The target is the antitoxin of a bacterial toxin-antitoxin system, YdaS/YdaT.

Target sequence (residues unprefixed): MNLRTYIDRQRGRAAALGRALEVAPVLISQWANNTRPIPAERCPTIEKATGGAVTCEELRPDVDWAYLRGSGAAANNETTGSEAAA

Starting antibody Fv (heavy chain H: and light chain L:, each numbered sequentially): VH: QVQLVQSGAEVKKPGASVKVSCKGSGYTSNSFFMHWVRQAPGQRLEWIGEIYSLTGRTRYNQKFKGRVTLTVDISASTAYMELSSLRSEDTAVYYCARMPIPSPLEFIWGQGTLVTVSS VL: DVVMTQSPLSLPVTPGEPASISCRSSQSLVDYDGDNVLNWYLQKPGQSPQLLIYGADLRASGVPDRFSGSGSGTDFTLKISRVEAEDVGVYYCMQLFQAPFTFGQGTKVEIK

Predicted starting complex, target first:
């Protein structure tokens, strides 16, 4: 679900996420209202904090998450050894 | 059903430390804050601090900063509060309370642990 | 710190009569999403606190209909429409708006 919907389903979620990410609750609300873009580096932490209810793809659809999830530890010489991403 | 079971009562001397455990069961999510709250005899409830389960990051009431350490062992489903340099005014019942991120206003409380500090 | 002030601090009641407890905060408890992050607890003798009301006006699961919460911003009220003997104990409001999270002084409800 998108971040606004997630926050609206239960009271106190914005404040709880803000504490979990160590950001002000106003920033969580701005992210949910699309008045400020979510930093891409924050998206995995938000996804984990919500137990997967809000995904990186929902937070930043402009980022190629499918590539990042599938590539793991890719190298030019294509050696085996990839890391599953959560 | 979520349950929090705390370690038993303790008697300590001034200057000692105490470590209270809070073991949880019945969790549906690993994303939560564990809060610690105390109540001295005849006093109001007092928030000590919180720890976020997924990162181990803590926030302390400044009154206790420097004397309190919160930790979580996710694999053991157990949170810990350690309070050092004990004084007689630290005599209180200490509670853990779990605040899940999905329902953050609906706390579940442990049964409390009496810590008595006397010489 | 957000200071929480309860009134009265002692409330002797006759069973079957209504009771009303006030909680005032030193600043607004309305978050950026318009929610009041204020809870009410009952601590019965020898027990841990139990949640009665969350978000200022929502009853927790299993809490009887005689308990209701109201208010917004800085002024909140817990009402018991008809006090029963099992309702004795100390009632606390708690703000969850800003750390350190703080409680009111408590209101001791007792049978006269």
């Amino acid at each position: 679900m998108n971040l606004r919907t997630y926050i609206d389903r239960q009271r106190g979620r914005a404040a709880a996420l803000g504490r979990a990410l160590e950001v002000a609750p106003v920033l969580i609300s701005q992210w949910a209202n699309n008045t400020r873009p979510i930093p891409a580096e924050r998206c995995p932490t938000i996804e984990k904090a919500t137990g997967g209810a809000v995904t990186c793809e929902e937070l930043r659809p402009d980022v190629d998450w499918a590539y990042l999830r599938g590539s793991g530890a890719a190298a030019n010489n294509e050696t085996t050894g990839s890391e599953a991403a959560a | 059903q979520v349950q929090l079971v705390q370690s038993g009562a303790e008697v300590k001397k001034p200057g000692a430390s105490v470590k209270v455990s809070c073991k949880g069961s019945g969790y549906t999510s690993n994303s939560f804050f564990m809060h610690w709250v105390r109540q001295a005899p005849g006093q109001r409830l007092e928030w000590i601090g919180e720890i976020y389960s997924l990162t181990g990051r803590t926030r302390y009431n400044q009154k206790f900063k420097g004397r309190v350490t919160l930790t979580v062992d996710i694999s053991a489903s157990t949170a810990y509060m350690e309070l050092s340099s004990l004084r007689s005014e630290d005599t209180a019942v200490y509670y853990c309370a779990r605040m899940p991120i999905p329902s953050p206003l609906e706390f579940i409380w442990g049964q409390g642990t009496l810590v008595t500090v006397s010489s | 710190d957000v200071v929480m002030t309860q009134s009265p601090l002692s409330l002797p009641v006759t069973p079957g009569e209504p009771a009303s407890i006030s909680c005032r905060s030193s600043q607004s408890l309305v978050d950026y999403d318009g929610d009041n992050v204020l809870n009410w607890y009952l601590q019965k003798p020898g027990q841990s606190p139990q949640l009665l009301i969350y978000g200022a006006d929502l009853r927790a699961s299993g809490v009887p209909d005689r308990f209701s919460g109201s208010g917004s911003g800085t002024d909140f009220t817990l009402k018991i429409s008809r006090v029963e003997a099992e309702d004795v104990g100390v009632y606390y409001c708690m703000q969850l708006f800003q750390a350190p999270f703080t409680f009111g002084q408590g209101t001791k409800v007792e049978i006269k």

All structures and binding outcomes here are computed predictions, and none has been measured.

H:Ser31 rests on the target's Ala49 and hydrogen-bonds to its backbone, while the backbone of L:Gly55 bonds to Arg11. Is binding up, down or flat after H:p.Ser31Ile + L:p.Gly55Ala?

Prediction: Far down, so the starting design remains the reference, our best so far. No reliable pose emerges to explain why, though either small residue may occupy a spot too tight for more bulk.

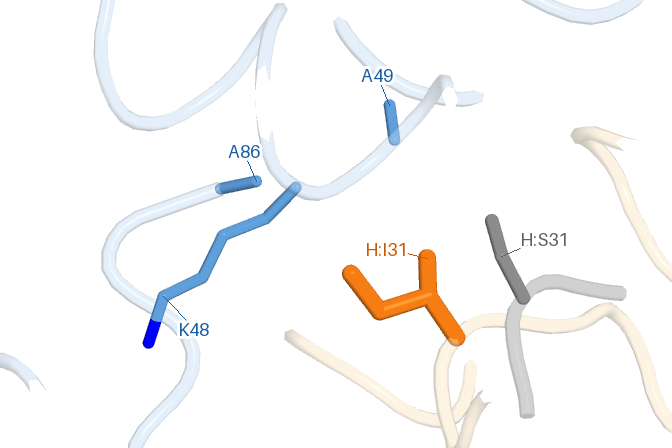
H:p.Ser31Ile near Lys48 and Ala49, with the old side chain gray, the new one orange and target residues blue. Throughout, dashed lines are the polar contacts of just the one model drawn; the description keeps to bonds found in a majority of the models.

H:Arg57 lies against Glu22 in a salt bridge, and L:Asp33 bridges to Arg4. Would H:p.Arg57Trp + L:p.Asp33Pro bind any differently from the reference?

Prediction: Yes, far more weakly. The new contacts are too uncertain to read, but removing two charge pairs is a plausible cause.

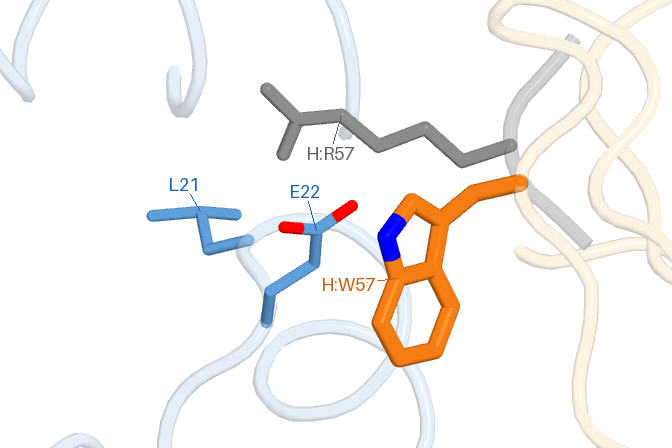
H:p.Arg57Trp beside Leu21 and Glu22.

In CDR-H3, H:Ile101 sits against Ala16 and Leu17, while H:Phe107 has no lasting target contact. Would H:p.Ile101Met + H:p.Phe107Met strengthen the grip?

Prediction: Yes, greatly, and this variant becomes the reference. H:Met101 keeps both contacts and reaches Ala49, while H:Phe33 gains packing against Ala16 and H:Glu50 against Arg19. Flexible, unbranched methionine may fit this nonpolar helical surface better. H:Met107 stays off the target, but an indirect contribution remains possible.

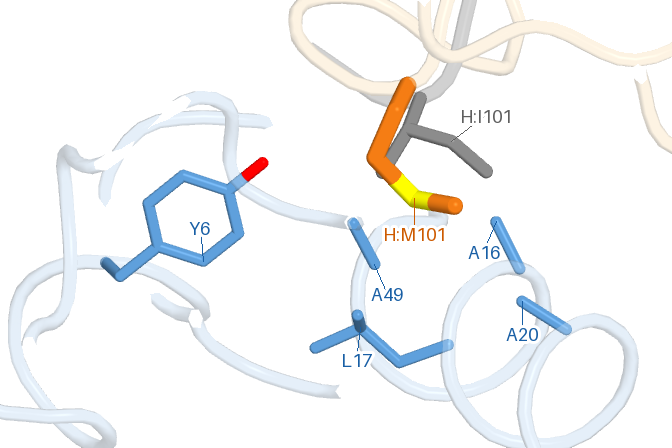
H:p.Ile101Met among Tyr6, Ala16, Leu17, Ala20 and Ala49.

L:Tyr32 leans on Val26, and the framework residue L:Tyr54 grazes Gln10. Can you say whether L:p.Tyr32Ala + L:p.Tyr54Leu raises binding?

Prediction: It doesn't; binding is about flat, and the reference stays. L:Ala32 still meets Val26, and L:Leu54 brushes Arg11, suggesting that neither ring is essential.

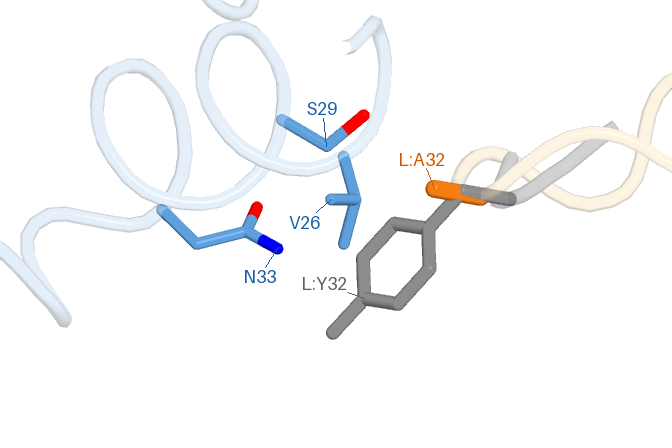
L:p.Tyr32Ala near Val26, Ser29 and Asn33.

H:Arg57 pairs with Glu22, and the backbone of H:Pro102 hydrogen-bonds to Arg13. True or false: H:p.Arg57Phe + H:p.Pro102Val and the reference bind about equally?

Prediction: False; the variant binds far worse. H:Phe57 touches Glu22 but cannot form the salt bridge, while H:Val102 retains the backbone bond. The lost charge probably matters, and the loop may also miss proline's rigidity.

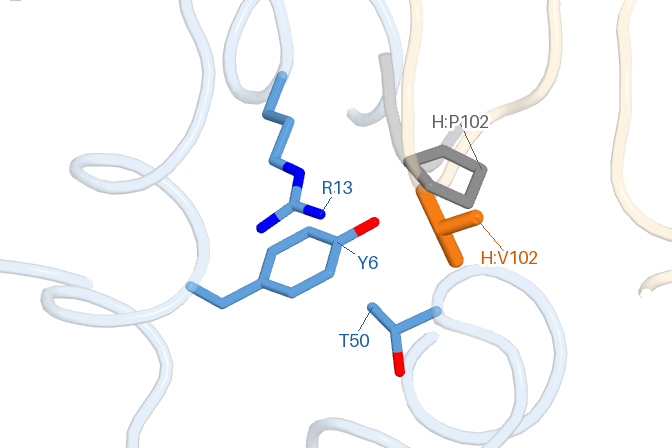
H:p.Pro102Val with Tyr6, Arg13 and Thr50.

H:Leu105 covers Arg11 and Gly12, and H:Arg57 holds its bridge to Glu22. What does H:p.Arg57Lys + H:p.Leu105Phe do to recognition of the target?

Prediction: Recognition suffers. H:Phe105 covers the same residues, and H:Lys57 reaches Glu22 without forming a salt bridge. Positive charge alone may not replace arginine's length and forked tip, although the bulkier phenylalanine could share the blame.

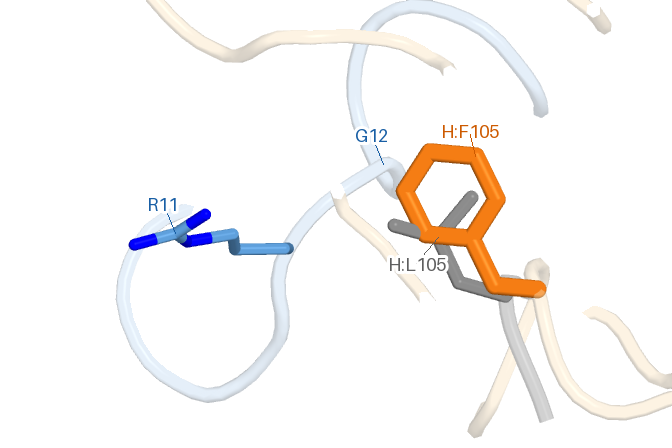
H:p.Leu105Phe beside Arg11 and Gly12.

H:Glu50 both presses against Arg19 and forms a salt bridge with it, while H:Glu106 skims Gln10. After H:p.Glu50Asp + H:p.Glu106Ser, is binding up, down or flat?

Prediction: Down. H:Asp50 keeps the bridge but loses the packing, and H:Ser106 makes no consistent contact. The shorter acid may reach Arg19 less comfortably, or removing a negative charge may weaken attraction to this arginine-rich surface.

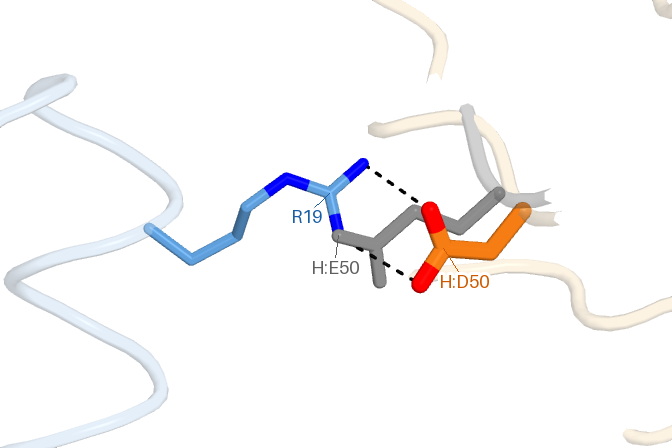
H:p.Glu50Asp next to Arg19.

H:Ser31 bonds to the Ala49 backbone, and L:Asp33 now bonds to Ser29 as well as bridging to Arg4. Would H:p.Ser31Trp + L:p.Asp33Trp leave binding any different?

Prediction: Yes, much weaker. H:Trp31 only grazes Lys48, while L:Trp33 spreads over Ala14, Ala15, Pro25 and Ile28. H:Met101 gains Ala20, but some packing on Ala16 and Arg19 disappears. The added nonpolar contact apparently cannot repay the lost polar bonds and disturbed fit.

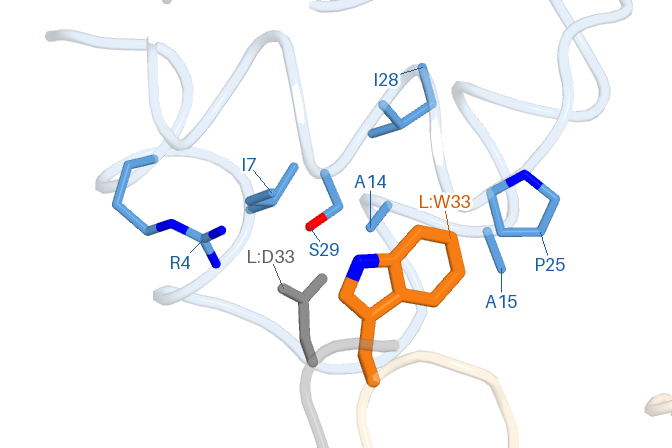
L:p.Asp33Trp among Arg4, Ala14, Ala15, Pro25, Ile28 and Ser29.

H:Tyr52 rests on Ala20, and L:Asp33 engages Arg4 and Ser29. Would H:p.Tyr52Trp + L:p.Asp33Ser tighten the grip?

Prediction: No, it weakens the grip sharply. H:Trp52 adds Thr45 and Ala49, and H:Arg57 bonds to the Ala20 backbone. However, L:Ser33 loses both partners and merely brushes Ile7 and Ala14, while H:Met101 leaves Leu17 and H:Glu50 stops packing against Arg19. The missing acid, crowding by the larger ring, or both could be responsible.

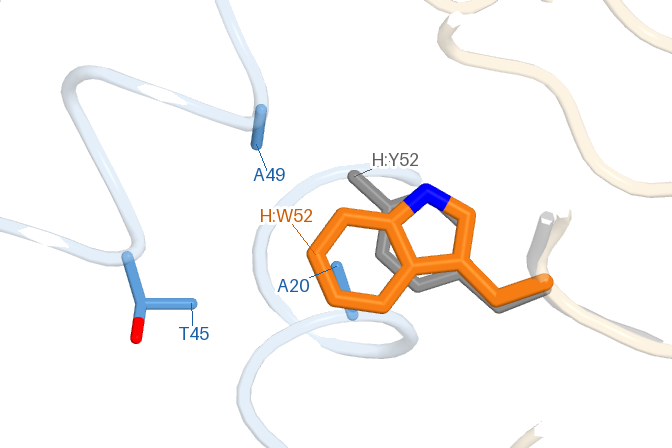
H:p.Tyr52Trp with Ala20, Thr45 and Ala49.

H:Met99 makes only glancing contact with Arg19. Does H:p.Met99Gln raise binding?

Prediction: It does, giving a new reference. H:Gln99 hydrogen-bonds to Arg19, although H:Glu50 loses its packing there. This lone swap earns the credit, probably because an amide oxygen is a better partner for arginine's charged tip than methionine's sulfur.

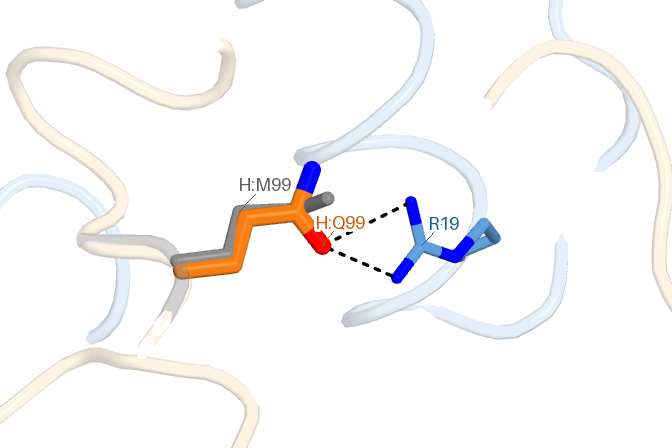
H:p.Met99Gln next to Arg19.

In this reference, L:Asp33 bridges to Arg4 and L:Val37 has no regular target contact. Suppose we claim that L:p.Asp33Glu + L:p.Val37Leu binds about equally well: true or false?

Prediction: False; the variant binds better and becomes the reference. L:Glu33 keeps the bridge, bonds to Ser29 and lies against Ile7 and Ala14, despite approaching the like-charged Asp8. L:Leu37 grazes Gly12 and Ala15, and L:Asp35 gains a bond to the Gly12 backbone. The longer acid plausibly adds reach while preserving charge, though leucine may also help settle the loop.

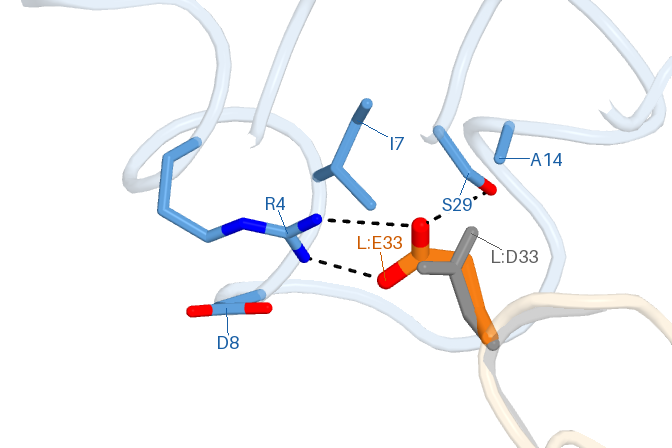
L:p.Asp33Glu among Arg4, Ile7, Asp8, Ala14 and Ser29.

H:Tyr52 sits on Ala20, and H:Leu105 on Arg11 and Gly12. How might H:p.Tyr52Arg + H:p.Leu105Ile affect recognition?

Prediction: Recognition suffers badly. H:Arg52 still meets Ala20, but H:Ile105 only skims Gln10 and Arg11. H:Ser31 also loses its packing on Ala49, as does H:Phe33 on Ala16. A charge may suit the nonpolar Ala20 poorly, and isoleucine's earlier branching may spoil the fit at Gly12.

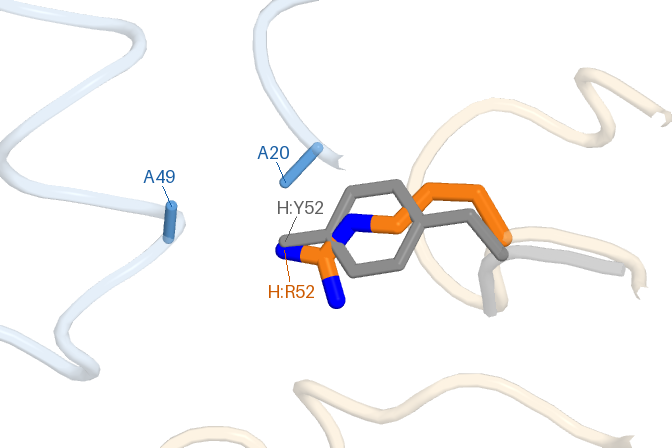
H:p.Tyr52Arg near Ala20 and Ala49.

H:Ser103 lightly touches Gln10, and H:Arg57 still bridges to Glu22. Up, down or flat: where does binding go with H:p.Arg57Tyr + H:p.Ser103Gly?

Prediction: Down. H:Tyr57 contacts Glu22 without a salt bridge. The H:Gly103 backbone bonds to Arg13, and H:Arg59 settles against Arg19 and bonds to its backbone, but these gains seem too small to replace the charge pair.

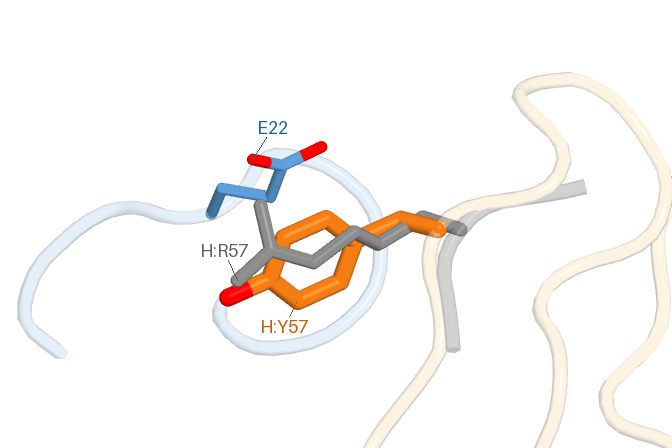
H:p.Arg57Tyr beside Glu22.

Neither H:Thr55 nor H:Pro100 keeps a steady hold on the target. Would H:p.Thr55Ser + H:p.Pro100Asp bind any differently from the reference?

Prediction: No, essentially no differently, and the reference stands. Neither new residue engages the target, which probably explains the tolerance.

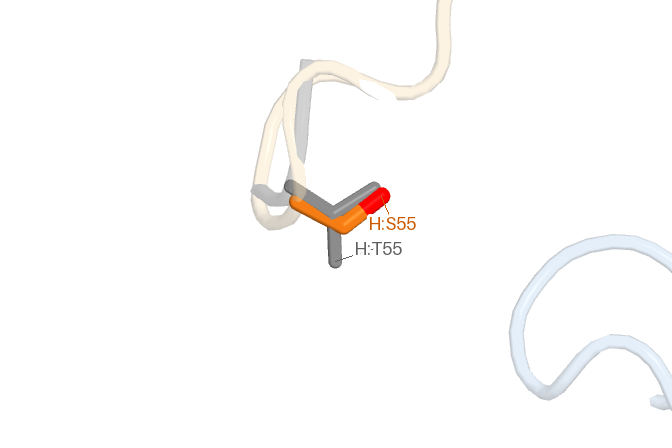
H:p.Thr55Ser, with no target residue close enough to draw.

Arg11 is held by a backbone hydrogen bond from L:Gly55 and a salt bridge from L:Asp57. Would L:p.Gly55Trp + L:p.Asp57Trp strengthen the grip?

Prediction: No, it weakens it greatly. Both rings lie against Arg11, and L:Trp55 also meets Gly12, but the two polar links vanish. H:Leu105 loses Arg11 and Gly12, and H:Pro104 loses Ala16. Although L:Asp35 now bridges to Arg11 and H:Met101 picks up Ala49 and Thr50, the rings appear to crowd part of CDR-H3 aside.

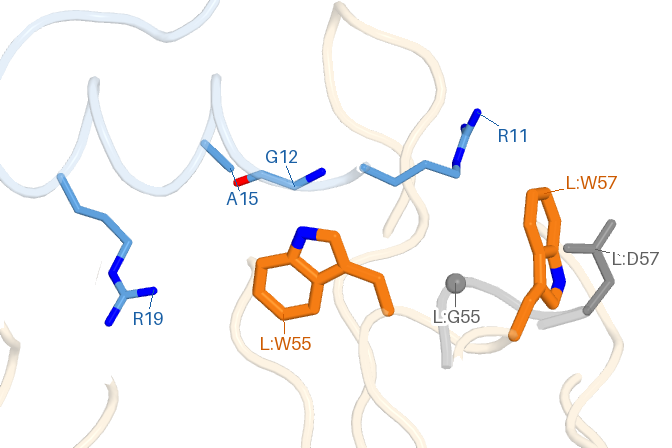
L:p.Gly55Trp + L:p.Asp57Trp with Arg11, Gly12, Ala15 and Arg19.

The best design overall carries H:p.Met99Gln + H:p.Ile101Met + H:p.Phe107Met + L:p.Asp33Glu + L:p.Val37Leu. It is predicted to bind far better than the start, with a confidently modelled interface.

Its sequence: VH: QVQLVQSGAEVKKPGASVKVSCKGSGYTSNSFFMHWVRQAPGQRLEWIGEIYSLTGRTRYNQKFKGRVTLTVDISASTAYMELSSLRSEDTAVYYCARQPMPSPLEMIWGQGTLVTVSS VL: DVVMTQSPLSLPVTPGEPASISCRSSQSLVDYEGDNLLNWYLQKPGQSPQLLIYGADLRASGVPDRFSGSGSGTDFTLKISRVEAEDVGVYYCMQLFQAPFTFGQGTKVEIK

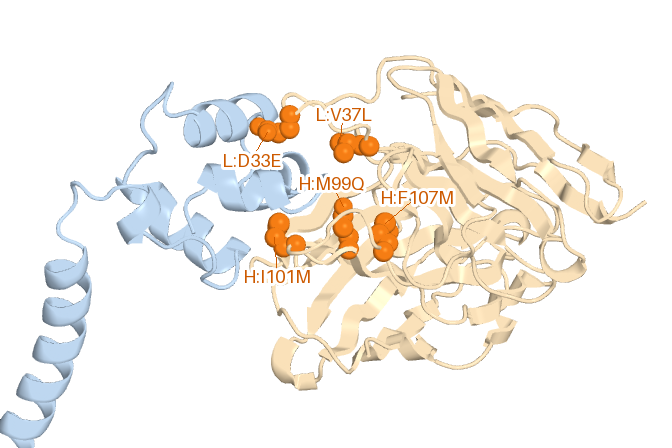
The final complex, with the target pale blue, the binder pale orange and side chains that differ from the start as orange spheres.

So what does this target want from a binder? The predictions favor well-placed partners for its charges: H:Arg57 for Glu22, H:Glu50 and H:Gln99 for Arg19, L:Asp57 for Arg11, and an acid, preferably L:Glu33, for Arg4. They favor nonpolar cover over Ala16, Leu17 and Ala20, supplied by flexible H:Met101 and the rings of H:Phe33 and H:Tyr52. Along Arg11 to Arg13, they favor keeping H:Pro102, H:Pro104 and H:Leu105, and they favor small residues where H:Ser31 and L:Gly55 make close hydrogen bonds.

They discourage trading polar links for bulky rings, even when new contacts appear, and assuming that a similar residue, such as lysine for arginine, will serve. L:Tyr32, L:Tyr54, H:Thr55 and H:Pro100 look more forgiving. Only H:Gln99 is tested alone, so the other preferences are inferences from paired swaps and modelled contacts.